# Designing a minibinder against FliK

The target is the flagellar hook-length control protein FliK from Flavobacteriales, or possibly one domain of it. The binding site is an extended stretch near the start of its chain, together with a neighbouring patch of strands and loop.

Target sequence: MPVVPSVGFQIRTLPVGYKRVNFNNRSYYAHNGIYFVKVNNYYEVITPEIGTVVYELPEDVEKVTIDGARYYEFNNVLYEKIQVDGTRAYEVIGFVEN

Starting binder, 83 residues: EFKKVEAPVWGENEYEDKVIYYFVFKDENGKNALVEVEIDKDGKILYVAYSDSKLSTPLFEVKVKPEPIKEGDTIIIDVKYLN

Computed backbone of the complex, before any changes:
């Protein structure tokens, strides 16, 4: 698994290819499985909320099987594949502790 | 004084007159620091972003040896931690 930024670090701009994510009246930004929130004029690395839906996962995502069901894990975030209007998506359903 | 850190490019942005690279490396506190390095067309570092929202007071000085850099490449950076 590649080295990923820790929660709390801030940058002024987002890398090309980031995706905007909306959940629960909050706007997040995602890049390579890492989530950001805008704080003043910066973007801060955060932990996504359970229920957050994204349409792509990083290439280095781990496939895990729990009770015969397939899930995906990256950076301690656990995802379940779902469909949104016939489109494949992934929902944050929990976190894996070390 | 400067320490070499080997880190792949985590992300990038390209503009007509500059390029921005994003690096992740373990800092002296054991955290995986996310650093934004803005480089002009002459290779000069214009801006470096650090933790704790003190973007005008950098925690590191960074020297990057620019090459044809592509996403996924490993870049050698020299980091000097500021007190």
């Amino acid at each position: 698994m590649p080295v990923v930024p820790s929660v709390g670090f801030q940058i002024r701009t987002l890398p090309v290819g980031y995706k905007r994510v909306n959940f629960n009246n909050r706007s997040y930004y995602a890049h390579n499985g890492i989530y950001f929130v805008k704080v003043n004029n910066y973007y801060e690395v955060i932990t996504p909320e359970i229920g957050t839906v994204v349409y792509e996962l990083p290439e280095d995502v781990e496939k895990v099987t729990i009770d015969g069901a397939r899930y995906y894990e990256f950076n301690n975030v656990l995802y379940e594949k779902i469909q949104v209007d016939g489109t494949r998506a992934y929902e944050v359903i929990g976190f894996v502790e070390n | 004084e400067f320490k070499k850190v080997e880190a792949p490019v985590w992300g990038e942005n390209e503009y007509e007159d500059k390029v921005i690279y994003y690096f992740v490396f373990k800092d002296e506190n054991g955290k995986n620091a996310l650093v934004e390095v803005e480089i002009d067309k002459d290779g000069k570092i214009l801006y470096v972003a650090y933790s704790d929202s003190k973007l005008s007071t950098p925690l590191f000085e960074v020297k990057v040896k620019p090459e044809p850099i592509k996403e996924g490449d490993t870049i050698i950076i020299d980091v000097k931690y500021l007190n």

All structures and binding outcomes here come from computation, not measurement.

In the starting design, binder Trp10 rests on target Pro5, Pro15, His31, Ile34 and Phe36, while binder Tyr22 and Glu36 meet the stretch around target Thr13. Each candidate modifies the current lead, initially this design, and is compared with it. Changes are always in the binder.

## The face of the binder's sheet

How do glutamine in place of Glu12, tyrosine in place of Leu34 and phenylalanine in place of Leu55 affect affinity?

Prediction: They probably lower it sharply. No reliable bound structure emerges. Leu34, on the binder's third strand, normally nestles against target Pro5, Ile11 and Phe36. A bulkier, polar tyrosine may fit poorly there, though the other changes could contribute.

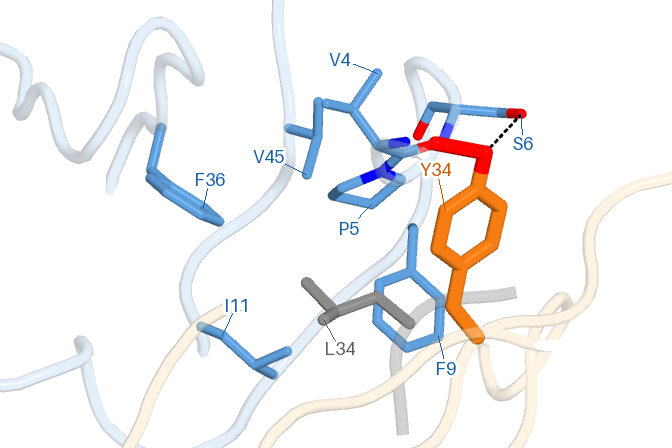
Tyrosine in place of Leu34 near target Pro5, Ile11 and Phe36, with the old side chain gray, the new one orange and target residues blue. Dashes in these pictures mark polar contacts in a single prediction; the text follows the consensus of the predictions, so the two can differ.

How does a candidate with alanine in place of Glu12, valine in place of Ile45, glycine in place of Ser51 and serine in place of Thr57 bind?

Prediction: It should bind more tightly, and it becomes the current lead with all four changes. Position 12 loses its backbone hydrogen bond with target Val16, but binder Asn13 gains a bond to that residue and binder Pro8 settles on target Val3. Gly51 only brushes the target, and positions 45 and 57 make no lasting contact, so no single change explains the gain.

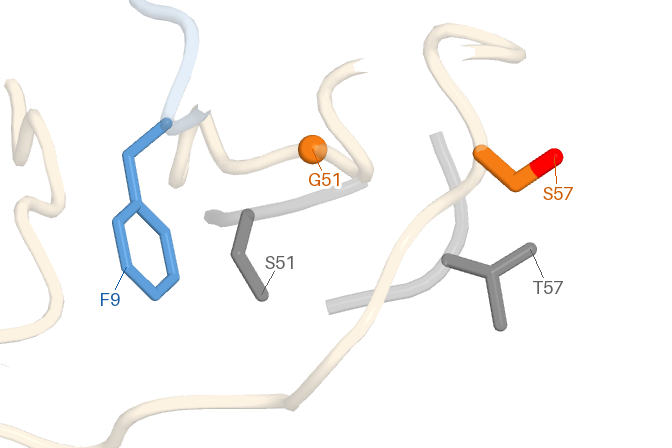
Glycine in place of Ser51 and serine in place of Thr57, with target Phe9.

Is a candidate with asparagine in place of Glu36, alanine in place of Gly51, asparagine in place of Ser53 and lysine in place of Leu59 better, worse or a tie?

Prediction: Far worse, with no dependable pose. In the lead, Glu36 lies against target Ile11 and Arg12 and hydrogen-bonds to Arg12 and Thr13. The shorter asparagine may not reach these partners, although it is only one of four suspects.

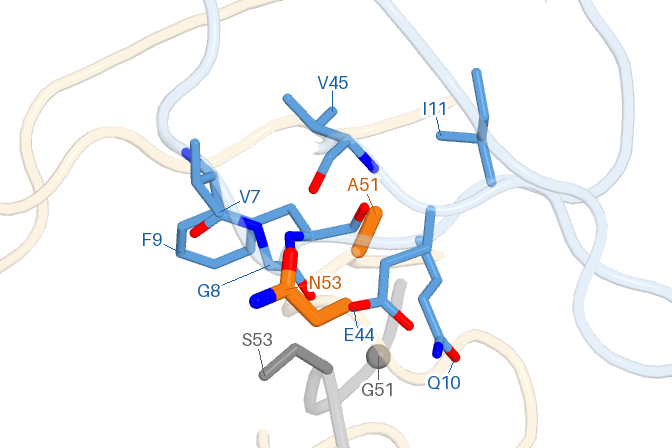
Asparagine in place of Ser53 and alanine in place of Gly51, laid onto the earlier pose near target Gly8, Phe9 and Gln10.

What do phenylalanine in place of Asn13, asparagine in place of Tyr22 and histidine in place of Glu36 do to affinity?

Prediction: They probably reduce it greatly, and the model cannot place the binder with confidence. All three original side chains bond to the target's backbone between Arg12 and Val16, and Tyr22 also covers target Ile11 and Pro15. Replacing them together plausibly dismantles that network.

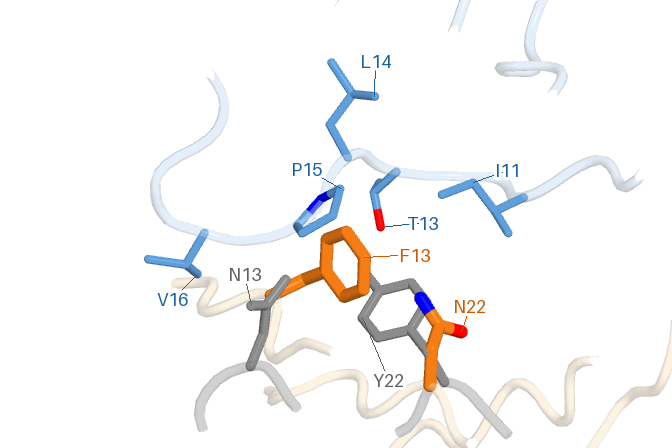
Phenylalanine in place of Asn13 and asparagine in place of Tyr22, near target Ile11 and Thr13 through Val16.

How does binding compare with asparagine in place of Lys31, arginine in place of Glu36 and methionine in place of Phe60?

Prediction: It is expected to be much weaker, again without a trustworthy pose. Lys31 and Phe60 both lean on target Phe9 in the lead. Altering them may loosen that contact, while Arg36 would bring a positive charge beside target Arg12.

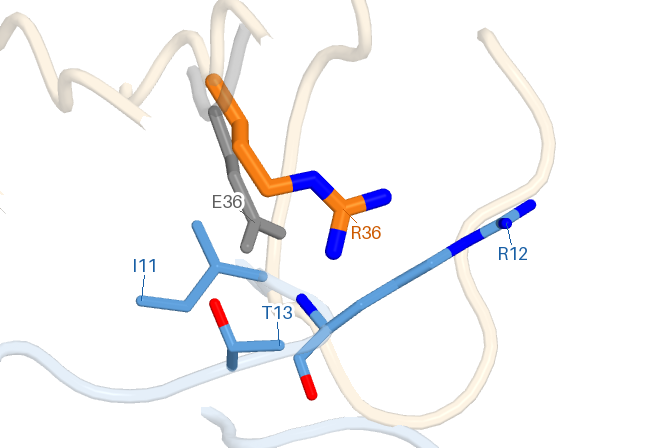
Arginine in place of Glu36, laid onto the earlier pose beside target Ile11, Arg12 and Thr13.

## Around target Gly8, Phe9 and Gln10

Better, worse or a tie: leucine in place of Val35 and alanine in place of Ser53?

Prediction: Worse. Position 35 stays clear of the target, while loop position 53 loses its backbone hydrogen bond with target Gly8. Alanine has the same backbone groups, so the loss suggests that the loop shifts. Binder Tyr22 also slips off the side chain of target Thr13.

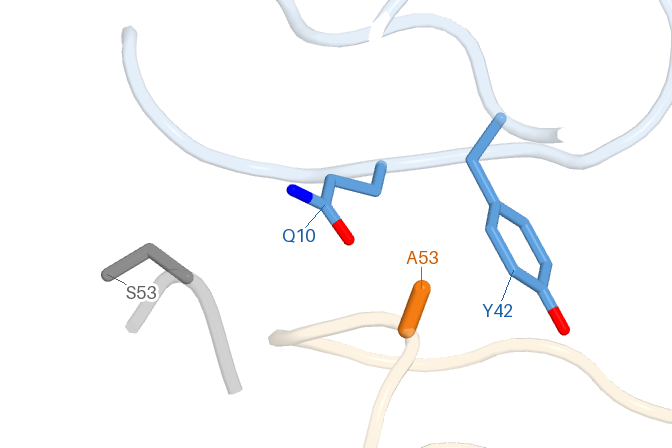
Alanine in place of Ser53 near target Gln10 and Tyr42, with the old binder laid onto the new pose.

How does affinity respond to histidine in place of Lys31, tyrosine in place of Ala33, leucine in place of Ser53 and glutamate in place of Ser56?

Prediction: It probably falls steeply. Leu53 trades the bond with target Gly8 for packing against target Gln10, Ile11 and Tyr42. Positions 31 and 33 largely let go of target Phe9, and binder Trp10 and Asn32 leave target Pro5. The new packing apparently cannot compensate.

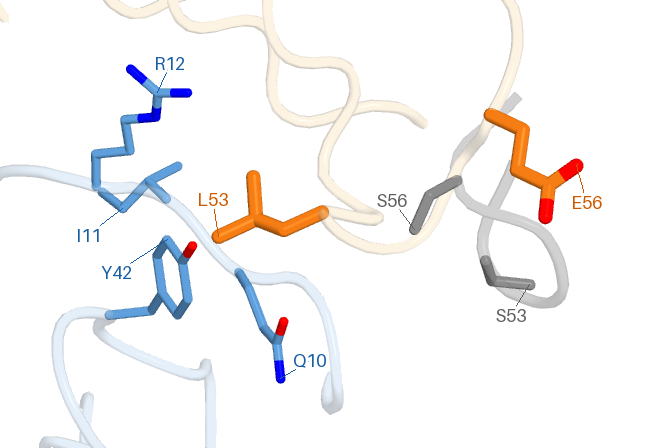
Leucine in place of Ser53 and glutamate in place of Ser56 near target Gln10, Ile11 and Tyr42, with the old binder laid onto the new pose.

How does a candidate with leucine in place of both Gly51 and Ser53, and histidine in place of Ser56, bind?

Prediction: It should bind far more weakly. Leu51 gains a backbone bond with target Gln10 and touches target Tyr42, but Leu53 gives up the bond with target Gly8, and binder Glu36 loses one to target Thr13. The contacts hardly explain so large a drop, though two bulky residues may crowd this edge.

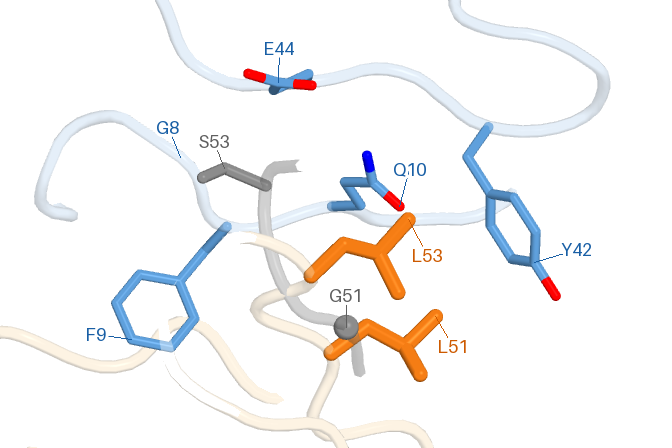
Leucine in place of Ser53 and Gly51, near target Gly8, Phe9, Gln10 and Tyr42.

Is tyrosine in place of Ala33, together with proline in place of Ala49, better, worse or a tie?

Prediction: Worse. Tyr33 touches target Phe9 as alanine does, while Pro49 drops the contact with target Arg12. Proline lacks a backbone NH and may distort the fourth strand. Binder Glu38 gains a salt bridge with target Arg12, but binder Asn32 loses contacts with target Pro5 and Ser6.

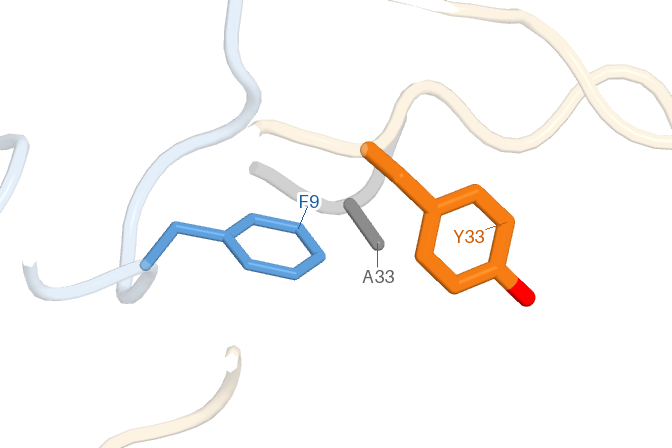
Tyrosine in place of Ala33, beside target Phe9.

## The binder's first, third and fourth strands

How do lysine in place of both Pro8 and Tyr15, and leucine in place of Val35, affect affinity?

Prediction: They probably raise it, and all three pass into the current lead. Lys8 only grazes target Val3 and Asp60, Lys15 grazes target Thr13, and Leu35 makes no steady contact. The benefit may be indirect: binder Ala12 now pairs its backbone with target Val16, and binder Ile20 and Lys26 settle on target Thr13 and Val3, respectively.

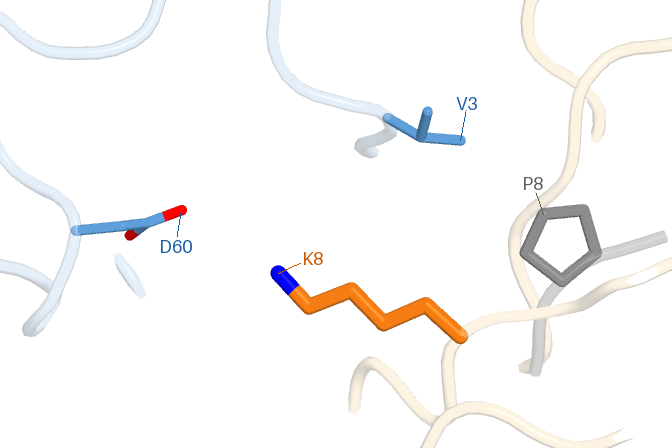
Lysine in place of Pro8, near target Val3 and Asp60.

How does binding compare with glutamine in place of Glu36, serine in place of Asp52 and alanine in place of Ser53?

Prediction: It is expected to be weaker. Gln36 keeps glutamate's contacts and adds a bond to target Thr13, but carries no charge to complement target Arg12. Position 52 comes off target Phe9, and the new contacts of binder Ala12, Ile20 and Lys26 disappear. Any of these could matter.

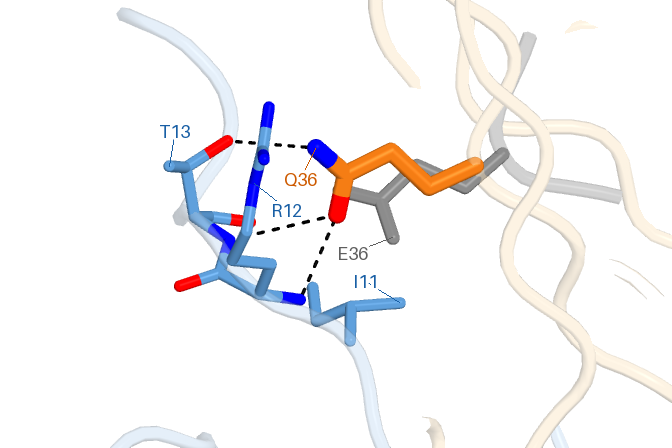
Glutamine in place of Glu36, beside target Ile11, Arg12 and Thr13.

Better, worse or a tie: serine in place of Gly51 and threonine in place of Ile76?

Prediction: Better, and the current lead takes both. Like glycine, the restored serine bonds to the backbone of target Gln10, but it also packs against target Phe9. Binder Leu55 joins it there as Asp52 withdraws. Thr76 has no lasting target contact, although an indirect contribution remains possible.

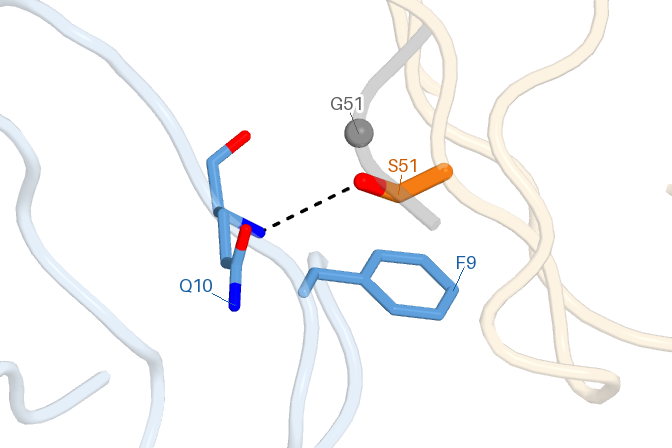
Serine in place of Gly51, beside target Phe9 and Gln10.

What happens to affinity with alanine in place of Leu34, glycine in place of Ser51 and alanine in place of Ser53?

Prediction: It probably drops. Ala34 still touches target Pro5 and Phe9, but offers less hydrophobic surface. Gly51 loses the bond to target Gln10, and binder Trp10 and Tyr22 shed some packing along target Thr13 to Pro15. Trimming three side chains seems to loosen the fit.

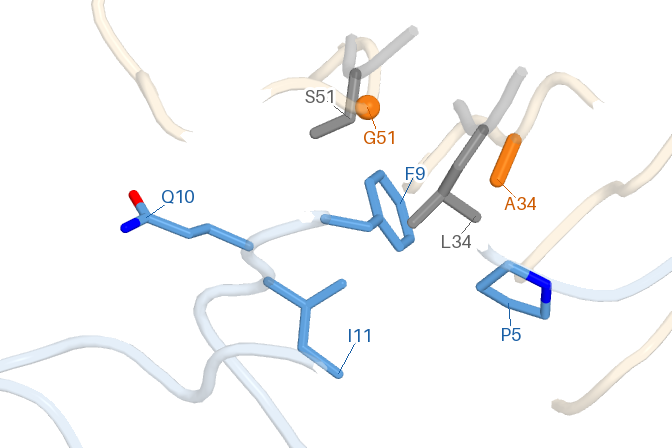
Alanine in place of Leu34 and glycine in place of Ser51, near target Pro5, Phe9, Gln10 and Ile11.

How does a candidate with leucine in place of Ala12 and serine in place of both Asp52 and Leu55 bind?

Prediction: It should bind about as well as the current lead, which stays. Position 12 meets target Val16 through its backbone, which leucine preserves. Position 55 leaves target Gly8 and Phe9, and binder Ser51 loses its bond to target Gln10, so neither contact looks essential.

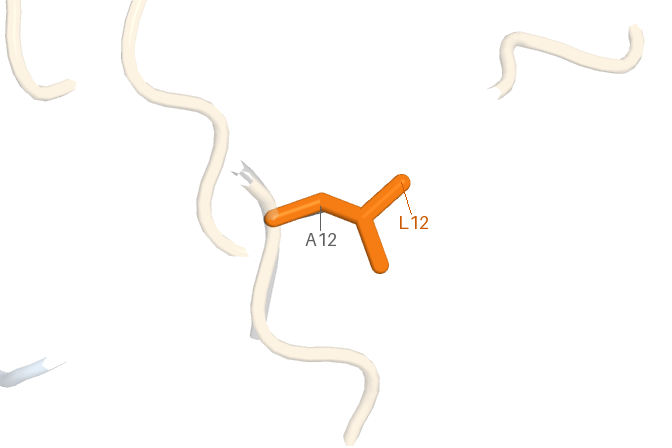
Leucine in place of Ala12, with no target residue close enough to be drawn.

## Along the target's extended segment

Is a candidate with alanine in place of Tyr22, arginine in place of Glu38 and asparagine in place of Asp52 better, worse or a tie?

Prediction: Far worse. Ala22 retains neither the ring's packing on target Ile11, Thr13, Leu14 and Pro15 nor the bond to the Thr13 backbone. Arg38 forfeits the salt bridge with target Arg12 and may repel it, and binder Tyr47 also loses hold of Arg12. Both sites plausibly contribute.

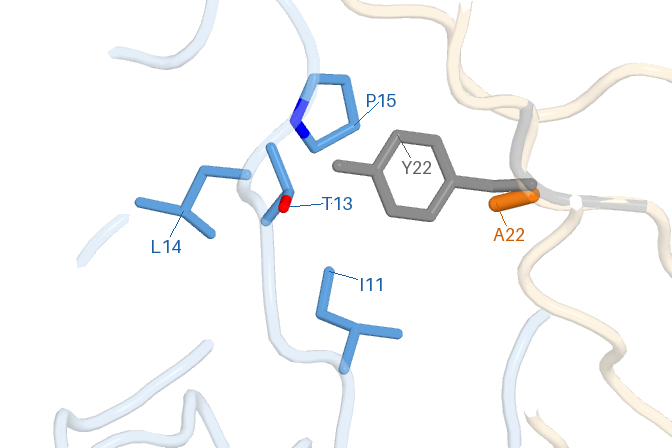
Alanine in place of Tyr22, beside target Ile11, Thr13, Leu14 and Pro15.

How do threonine in place of Gly11, tryptophan in place of Tyr47, phenylalanine in place of Leu55 and glutamine in place of Glu71 affect affinity?

Prediction: They probably lower it greatly. Thr11 gains packing on target Pro15, but Phe55 leaves target Gly8 and Phe9. Trp47, lacking tyrosine's hydroxyl, touches target Arg12 without bonding to it, and Gln71 loses the hydrogen bonds to target His31 and Asn32. These polar losses may add up.

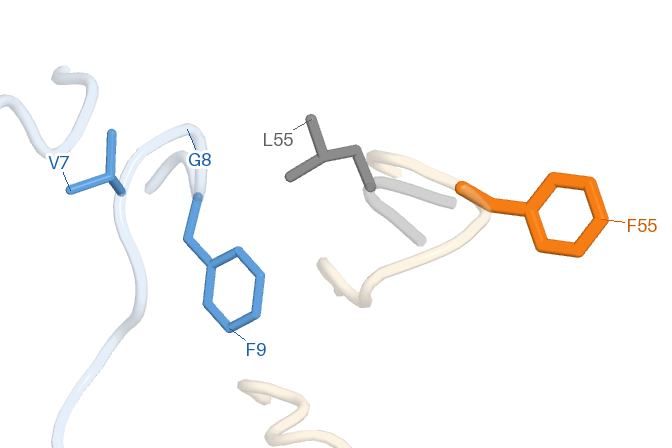
Phenylalanine in place of Leu55, near target Val7, Gly8 and Phe9.

How does binding compare with glycine in place of Ser51 and lysine in place of Ser56?

Prediction: It is expected to be weaker. Gly51 bonds to the backbone of target Gln10 but no longer packs on target Phe9, and binder Leu55 lifts away too. Lys56 makes no steady contact. This suggests that serine suits position 51 in this lead, although glycine was part of an earlier gain.

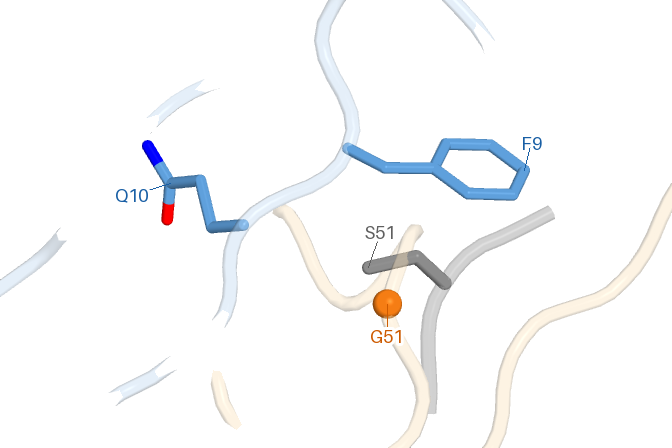
Glycine in place of Ser51, beside target Phe9 and Gln10.

Better, worse or a tie: glutamine in place of Asn32, methionine in place of Tyr47 and glutamine in place of Glu71?

Prediction: Far worse. Binder Asn32 bonds to the backbone of target Pro2 and Val4, whereas the longer glutamine reaches target Ser6 instead. Met47 touches target Arg12 without a hydrogen bond, and Gln71 holds target His31 but not target Asn32. Length and polarity both seem to count.

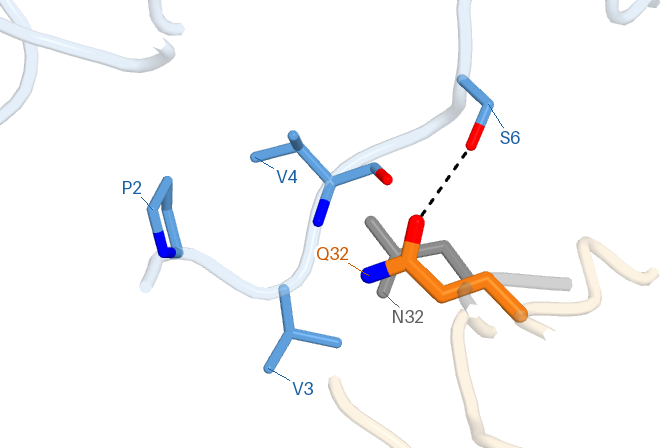
Glutamine in place of Asn32, near target Pro2, Val3, Val4 and Ser6.

What do arginine in place of Asn32, phenylalanine in place of Leu34, lysine in place of Glu36 and isoleucine in place of Asp52 do to affinity?

Prediction: They probably cut it severely, leaving no credible pose. Arginine may overshoot the target backbone that binder Asn32 holds, phenylalanine may crowd target Pro5 and Phe9, and lysine would put like charge beside target Arg12. Their effects cannot be separated.

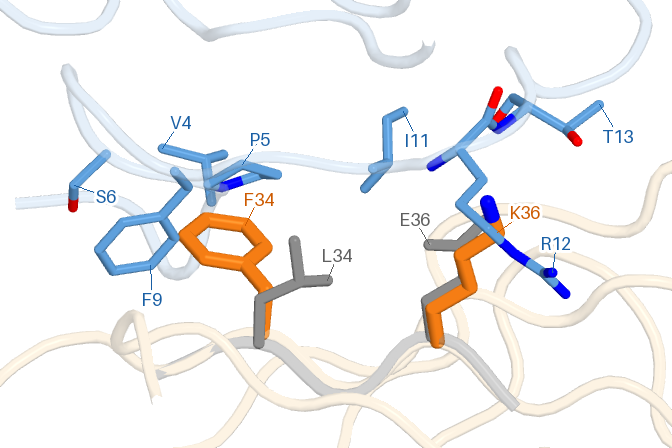
Phenylalanine in place of Leu34 and lysine in place of Glu36, laid onto the earlier pose near target Pro5, Phe9, Arg12 and Thr13.

## What the target wants

The best design is the lead that acquires Thr76. It also carries Lys8, Ala12, Lys15, Leu35, Val45 and Ser57, with position 51 back to serine. Its interface is modelled confidently, and its predicted binding is far better than the starting design's.

Its sequence: EFKKVEAKVWGANEKEDKVIYYFVFKDENGKNALLEVEIDKDGKVLYVAYSDSKLSSPLFEVKVKPEPIKEGDTITIDVKYLN

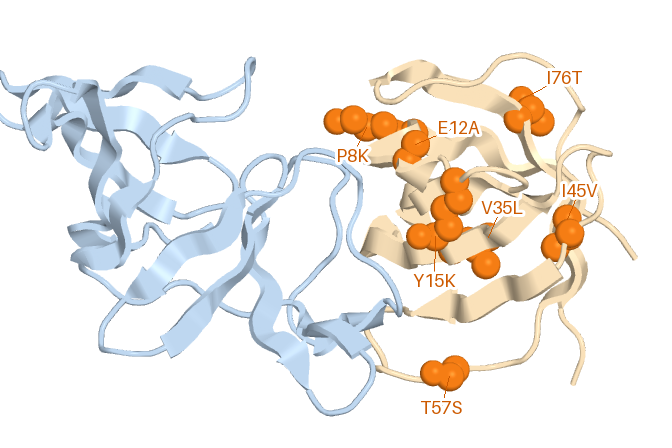
The whole final complex, with the target pale blue, the binder pale orange and side chains that differ from the start as orange spheres.

The predictions favor a hydrophobic surface on the binder's sheet. Trp10, never varied, covers the patch around target Pro15, Ile34 and Phe36. Tyr22 supplies a ring and a hydrogen bond at target Thr13, while Val24 and the medium-sized Leu34 meet target Pro5.

They also favor well-matched polar partners: Glu36, Glu38 and Tyr47 around target Arg12, Asn13 and Asn32 against the target's exposed backbone, and Glu71 at target His31 and Asn32. Small serines are preferred at binder positions 51 and 53, whereas position 12 accepts alanine or leucine.

The modelled outcomes argue against positive charge at binder positions 36 and 38, a smaller residue at 22, aromatic rings at 33 and 34, and bulk at 51 and 53. Because every candidate combines changes, each of these preferences remains an inference.